The target is an AraC-like DNA-binding protein.

Target sequence: MHIDDIKAVYAIKSRLQLNLNEPPNIALLAKEAHMSAPKLRKLFKQTFGKGVFEYYQSTRMQEAAQLLKEKRLTVSEAGYRLGFTNLSHFSRVFEQYMGMKPKKYQSQQ

Starting nanobody sequence: EVQLVESGGGLVQAGESLRLSCAASGSLADANSVGWYRQPPGKQREGVAAIGVFDALIYAESVKGRFAISKANAKNTVYLQMNSLRPEDTAVYYCKVGKGGGFYWGQGTQVTVSS

Modelled complex:
């Protein structure tokens, strides 16, 4: 793995962490990193242990968990803040990534 | 598809400890979450402990300080260390894994805590 490739995938990770309400566009990210989409997918997963979308979704759920832990937002408000329009979908994704439904998670904080 | 098999349940006295194991047929390294649920007699199944993304540890309030969840990815195994057991911890304990957009459950192991 070349040093320039390592720098590029770290820049993409940082970008994903800043834009939690929009899904990543792999083709655009690969173009901006001057590599093919298959190469980006491989290097990102090799470097961070997760694919690009999985990393984005994991980061969104970590932020959702933080919002619920602070108890300033309802479950609905947390879901909407992270760009979900379907709260049943938010609840299922949260449970898949955090291991508990968001209402249950919040009540245990 | 992941198959999960729990073990380590049994009959113990209050104050004693048990360690539950959950062996997975597939890799747990790319699971998004692993956890334990329990179903007390006559009650609904409830979450006990989980490891979420970025190794976030999550515990039900009733078990904090007494139970510890861990995983060994090299062994495809999830553990639940249960200390200072109480009669109200009596339940069937289930392992649950969130992976690939789905959930996978074990068949459960009985834990009975007598006074």
């Amino acid at each position: 793995m070349h040093i320039d490739d390592i720098k590029a995938v770290y820049a993409i990770k940082s970008r994903l962490q800043l834009n939690l309400n929009e899904p990543p566009n792999i083709a655009l990210l690969a173009k901006e990193a001057h590599m093919s989409a298959p190469k980006l997918r491989k290097l990102f997963k090799q470097t961070f242990g997760k694919g690009v979308f999985e990393y984005y979704q994991s980061t969104r759920m970590q932020e959702a968990a933080q919002l619920l832990k602070e108890k300033r937002l309802t479950v609905s408000e947390a879901g909407y803040r992270l760009g979900f329009t379907n709260l049943s979908h938010f609840s299922r994704v949260f449970e898949q990534y955090m291991g508990m439904k968001p209402k249950k998670y919040q009540s245990q904080q | 598809e992941v198959q999960l098999v729990e073990s380590g349940g049994g009959l113990v006295q209050a104050g004693e400890s048990l360690r539950l194991s959950c062996a997975a047929s597939g890799s747990l390294a790319d699971a998004n979450s692993v956890g334990w649920y329990r179903q007390p007699p006559g009650k609904q199944r409830e979450g006990v402990a989980a490891i979420g993304v970025f190794d976030a540890l999550i515990y039900a309030e009733s078990v904090k300080g007494r139970f510890a969840i861990s995983k060994a990815n090299a062994k495809n195994t999830v553990y639940l260390q249960m200390n200072s057991l109480r009669p109200e911890d009596t339940a069937v304990y289930y392992c649950k894994v969130g992976k690939g957009g789905g959930f996978y459950w074990g068949q459960g192991t009985q834990v009975t805590v007598s006074s």

All structures and outcomes here are computed predictions, and none has been checked by experiment.

## Trial 1

With leucine in place of the binder's Ile58 and Lys99, predicted binding comes out weaker than for the starting sequence, which remains the working design. Leu58 in CDR2 lies against the target's Met98, Met100 and Tyr105, as isoleucine does, and position 99 in CDR3 still only grazes target Gln96. These contacts do not explain the loss.

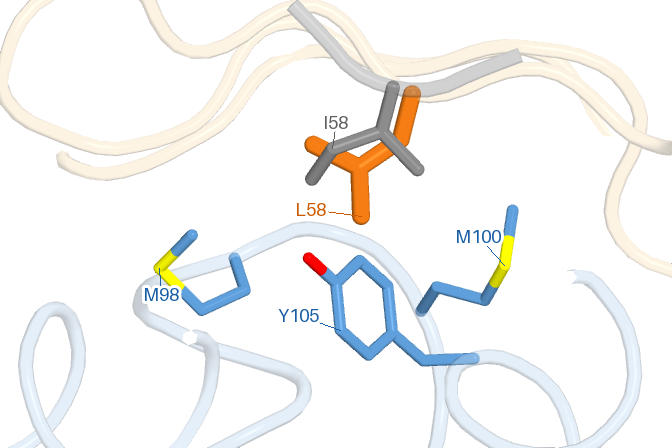
Leucine in place of binder Ile58, with the old side chain gray, the new one orange and target Met98, Met100 and Tyr105 blue. Throughout, dashed lines are the polar contacts of just the one model drawn; the discussion ignores those that don't recur across predictions.

## Trial 2

With phenylalanine in place of the binder's Tyr59 and methionine in place of Gly101, predicted binding falls sharply. Tyr59 originally brushes target Met100 and Gln108, and Gly101 brushes target Gln96. The variant cannot be placed reliably on the target, and such light contacts leave the cause unclear.

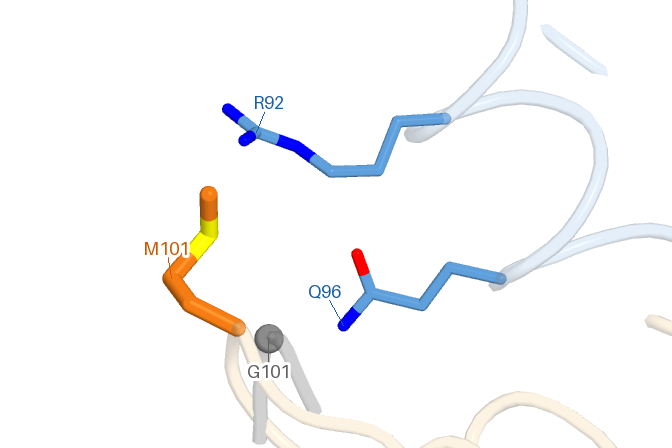
Methionine in place of binder Gly101, with target Arg92 and Gln96.

## Trial 3

Leucine in place of both Asn32 and Lys99 in the binder is flagged for a predicted affinity loss. Leu32 in CDR1 keeps the packing against target Gln96 and Tyr97, while Leu99 gains a backbone hydrogen bond to that glutamine. Nothing in these contacts accounts for the decline, and neither change is kept.

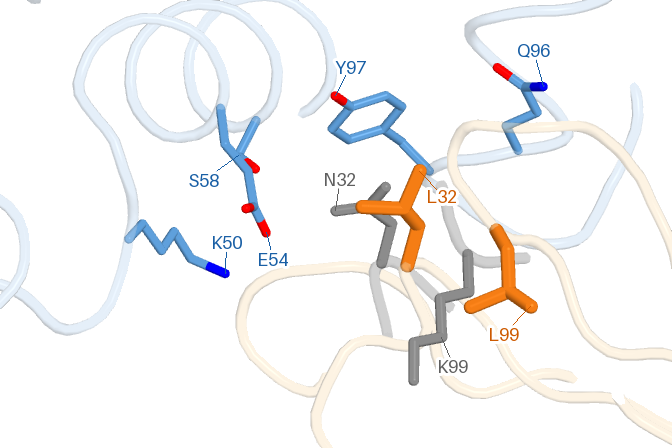
Leucines in place of binder Asn32 and Lys99, with target Glu54, Gln96 and Tyr97.

## Trial 4

In the variant with leucine in place of Lys96 and threonine in place of Gly101, the binder's modelled hold on the target is about unchanged. Leucine gives up the salt bridge to target Glu95, and binder Tyr37 loses its hydrogen bond to the backbone of target Gly99. Thr101 stays marginal.

Meanwhile, binder Asn32 gains a hydrogen bond to target Lys50, and binder Ser33 settles against target Tyr97, which may offset the losses. The working design stays as it is.

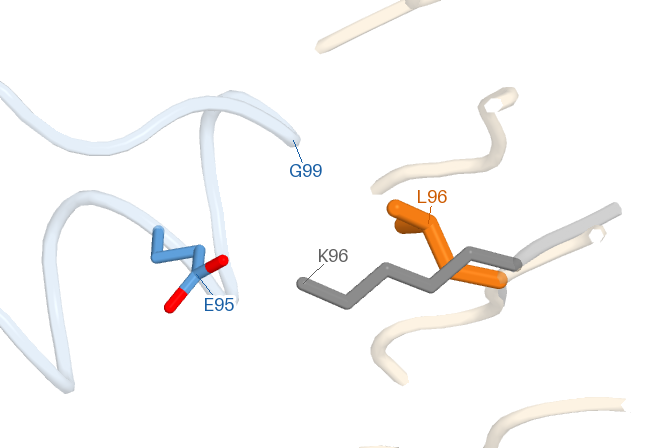
Leucine in place of binder Lys96, with target Glu95 and Gly99.

## Trial 5

Introduced into the binder, histidine in place of Val53 and asparagine in place of Gly101 give a predicted affinity that is severely compromised. Val53 in CDR2 normally rests on target Ser58 and Tyr97, with a backbone-to-backbone hydrogen bond to the latter. No dependable complex emerges for the variant. A larger, polar ring may fit poorly here, though either change could be responsible.

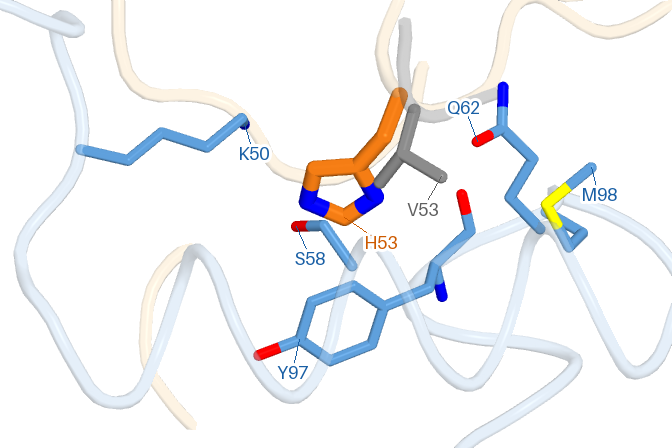
Histidine in place of binder Val53, overlaid on the earlier design's pose, with target Ser58, Gln62 and Tyr97.

## Trial 6

The binder is altered by proline in place of Gly52 and leucine in place of Tyr59. Its predicted grip is thereby greatly loosened. Gly52 had skimmed target Tyr97 and Met98, and Tyr59 target Met100 and Gln108, but the variant's position is uncertain. Proline restricts the backbone and might distort CDR2 beside Val53, although it is not tested alone.

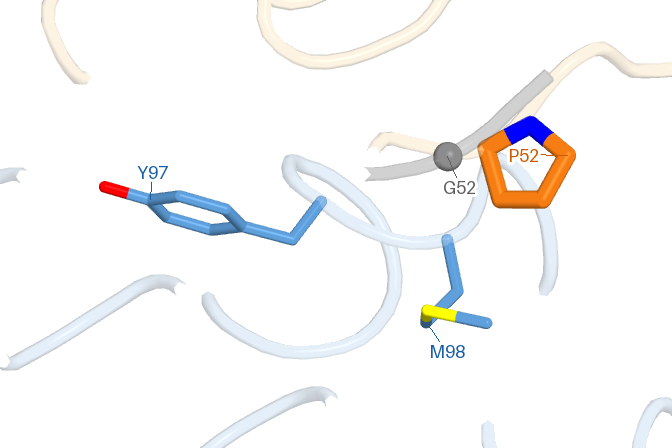
Proline in place of binder Gly52, with target Tyr97 and Met98.

## Trial 7

With glutamine in place of the binder's Asn32 and methionine in place of Phe103, computed binding comes out stronger than for the working design. Gln32 stays against target Tyr97 and adds hydrogen bonds to target Glu54 and Gln96, plausibly because its amide reaches one carbon farther.

Met103 covers target Glu95 and Gln96 as phenylalanine did, and the backbone of binder Gly100 gains a hydrogen bond to target Gln96. The contacts point toward Gln32 without isolating its effect. Both changes enter the working design.

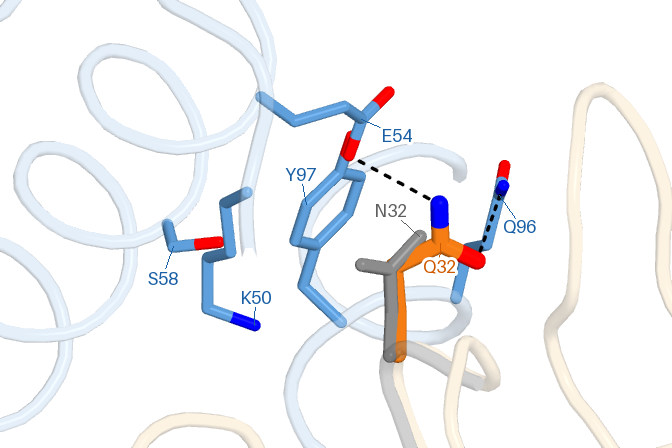
Glutamine in place of binder Asn32, with target Glu54, Gln96 and Tyr97.

## Trial 8

With phenylalanine in place of the binder's Ala56 and arginine in place of Lys99, predicted binding falls. Where alanine hardly reaches target Met98, the ring lies against target Ala65, Met98 and Tyr105. Arg99 remains peripheral. However, binder Glu61 and Lys64 lose their hydrogen bonds to target Gln108, so the added packing may come at the framework's expense. The pair is dropped.

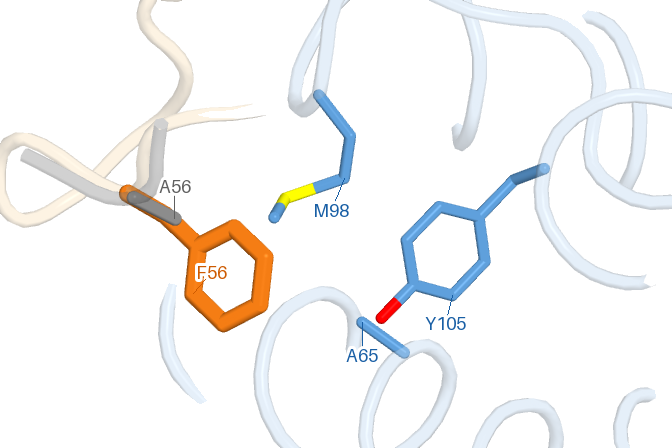
Phenylalanine in place of binder Ala56, with target Ala65, Met98 and Tyr105.

## Trial 9

Glycine in place of the binder's Ser33, with tryptophan in place of Phe54, is flagged for a large predicted affinity loss. In the working design, Ser33 hydrogen-bonds to the backbone of target Gln96, and Phe54 lies along target Tyr55, Ser58, Thr59 and Gln62. The variant has no trustworthy placement. Losing the hydroxyl, enlarging the ring, or both could be to blame.

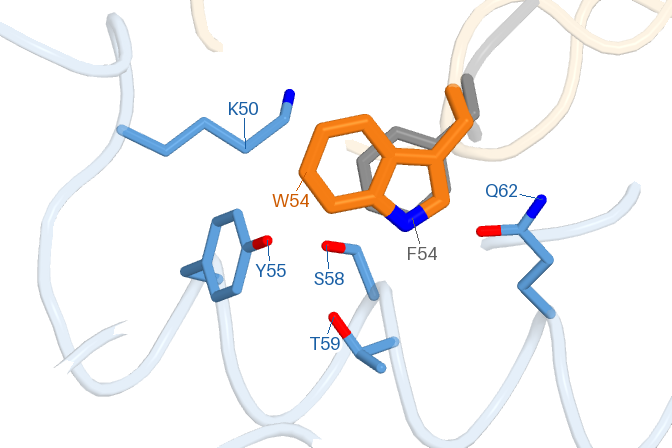
Tryptophan in place of binder Phe54, with target Tyr55, Ser58, Thr59 and Gln62.

## Trial 10

In the variant with leucine in place of Ala50 and isoleucine in place of Val53, the binder's expected hold is far weaker. Ala50 had rested on target Gly99, and Val53 on target Ser58 and Tyr97. Both changes add nonpolar bulk, so crowding is conceivable, but no arrangement is certain enough to show it.

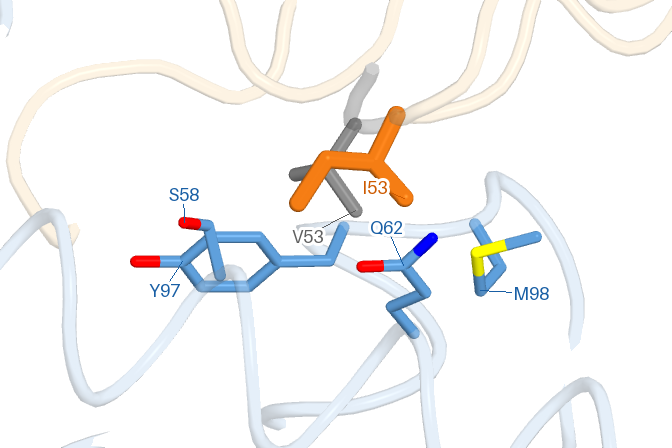
Isoleucine in place of binder Val53, with target Ser58, Gln62, Tyr97 and Met98.

## Trial 11

Introduced into the binder, phenylalanine in place of Ala50, arginine in place of Lys99 and phenylalanine in place of Met103 give an improved predicted affinity. Phe50 extends the packing from target Gly99 to neighbouring Met100. A flat ring plausibly suits this loop, where glycine exposes the backbone and methionine offers a nonpolar surface.

Positions 99 and 103 in the binder keep their partners. Binder Gln32 and Val53 gain packing on target Gln96 and Gln62 respectively, while binder Tyr37 and Gly100 lose hydrogen bonds to target Glu95 and Gln96. All three changes are carried forward.

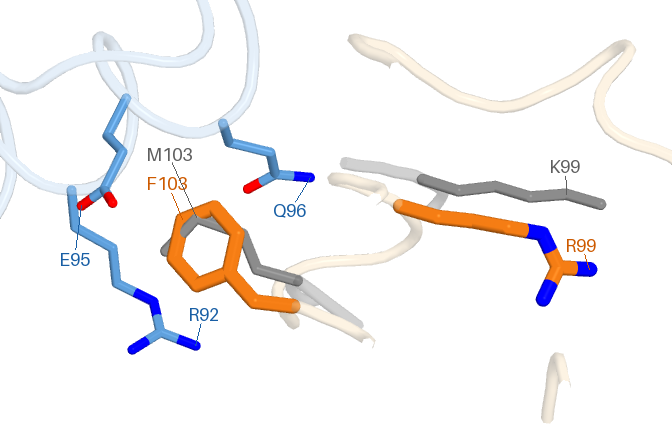
Phenylalanine in place of binder Met103 and arginine in place of Lys99, with target Arg92, Glu95 and Gln96.

## Trial 12

The binder is altered by glycine in place of Ser33 and serine in place of Val53. Its modelled grip is thereby much loosened, with no convincing bound position. Both original residues lean on target Tyr97, and Val53 also meets target Ser58, Gln62 and Met98. Smaller side chains probably remove much of this packing, and glycine lacks serine's hydroxyl for bonding to target Gln96.

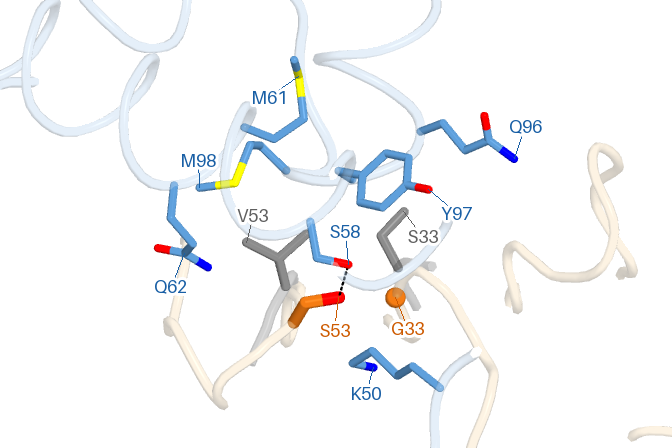
Serine in place of binder Val53 and glycine in place of Ser33, with target Ser58, Gln62, Gln96 and Tyr97.

## Trial 13

With asparagine in place of the binder's Gln32, phenylalanine in place of Val53 and glutamate in place of Phe103, predicted binding comes out far weaker than for the working design. No reliable complex is found, and each change is suspect. Asparagine may fall short of target Glu54, phenylalanine may overfill valine's site, and glutamate would bring a like charge near target Glu95.

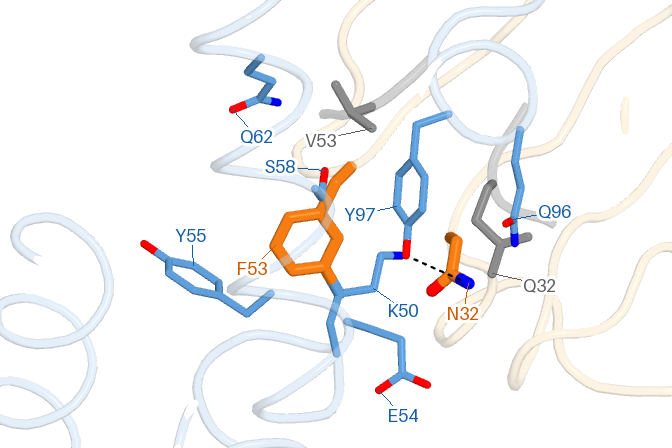
Phenylalanine in place of binder Val53 and asparagine in place of Gln32, with target Glu54, Ser58, Gln96 and Tyr97.

## Trial 14

With threonine in place of the binder's Ser33, lysine in place of Gly98 and histidine in place of Gly102, computed binding falls steeply. All three original residues sit by target Gln96, the serine bonded to its backbone and the glycines just touching it. Larger side chains may obstruct this close approach, but the variant's placement is too doubtful to tell.

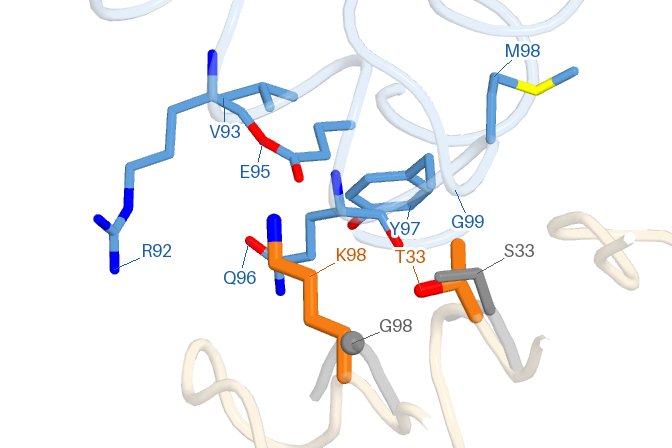
Threonine in place of binder Ser33 and lysine in place of Gly98, overlaid on the earlier design's pose, with target Glu95, Gln96 and Tyr97.

## Trial 15

Alanine in place of the binder's Phe50, with methionine in place of Phe103, is flagged for a large predicted affinity loss. Ala50 no longer reaches target Met100, and binder Val53 leaves target Gln62, although binder Tyr37 regains its hydrogen bond to target Glu95. Met103 keeps the same partners. Since binder Arg99 is still present, the gain in trial 11 probably comes from one or both rings, and they stay.

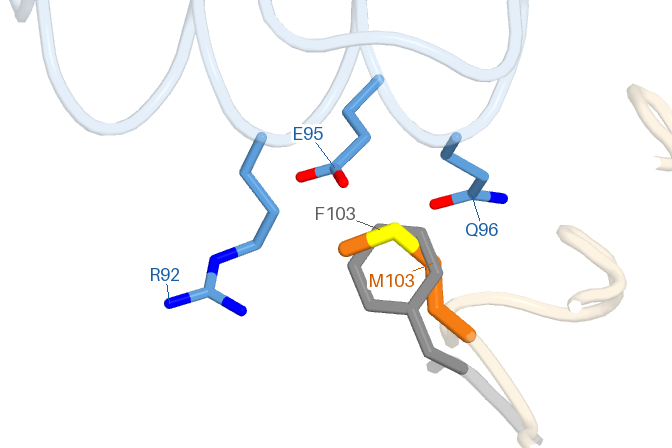
Methionine in place of binder Phe103, with target Arg92, Glu95 and Gln96.

## Trial 16

In the variant with phenylalanine in place of Ala56 and methionine in place of Arg99, the binder's predicted hold is stronger. Ala56 has no consistent contact, whereas Phe56 lies against target Gln62 and Met98. Met99, like arginine, only grazes target Gln96.

The backbones of binder Ala29 and Arg45 gain hydrogen bonds to target Lys50 and Lys104 respectively, and binder Tyr37 meets target Met100. Binder Val53 loses its packing on target Gln62 and its backbone bond to target Tyr97, which binder Ser33 also leaves.

Phe56 accompanies a loss in trial 8, so its value may depend on the binder's residues at 50, 99 or 103. Both changes are kept.

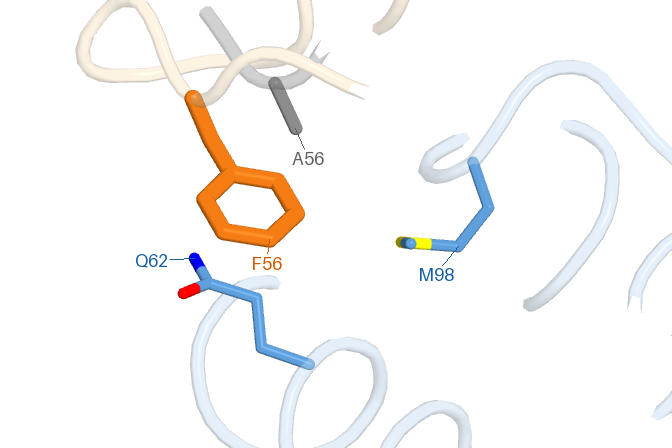
Phenylalanine in place of binder Ala56, with target Gln62 and Met98.

## The resulting design

The design from trial 16 is the best overall and is predicted to bind far better than the start. It carries glutamine in place of Asn32, phenylalanine in place of both Ala50 and Ala56, and methionine in place of Lys99.

Final sequence: EVQLVESGGGLVQAGESLRLSCAASGSLADAQSVGWYRQPPGKQREGVAFIGVFDFLIYAESVKGRFAISKANAKNTVYLQMNSLRPEDTAVYYCKVGMGGGFYWGQGTQVTVSS

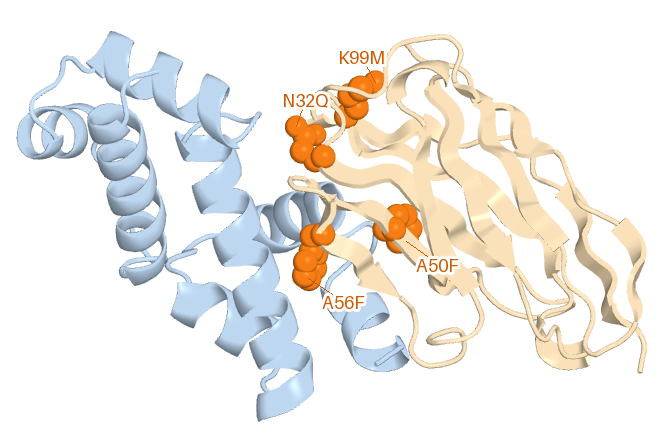
The whole final complex, with the target pale blue, the binder pale orange and side chains that differ from the start as orange spheres.

## What the target wants

The predictions favor a binder that covers the target from Glu95 to Met100, where a helix runs into a loop, along with the helical surface from Glu54 to Gln62. In CDR2 they favor nonpolar packing: Phe50 on target Gly99 and Met100, compact Val53 on target Ser58 and Tyr97, Phe54 by target Tyr55, and Ile58 on target Met98 and Tyr105. In this setting, Phe56 also fits against target Met98.

In CDR1 they favor polar side chains, with Gln32 reaching target Glu54 and Gln96 and small Ser33 bonding to the latter's backbone. In CDR3, Phe103 covers target Glu95 and Gln96. The salt bridge from binder Lys96 appears replaceable, at least in the starting design, and binder position 99 makes little contact.

The predictions argue against replacing the binder's Val53, Ser33 or Tyr59, putting proline at its position 52, or removing its Phe50 and Phe103 rings together. Every such variant fares far worse, though each carries several changes, so no single substitution is shown to be the cause.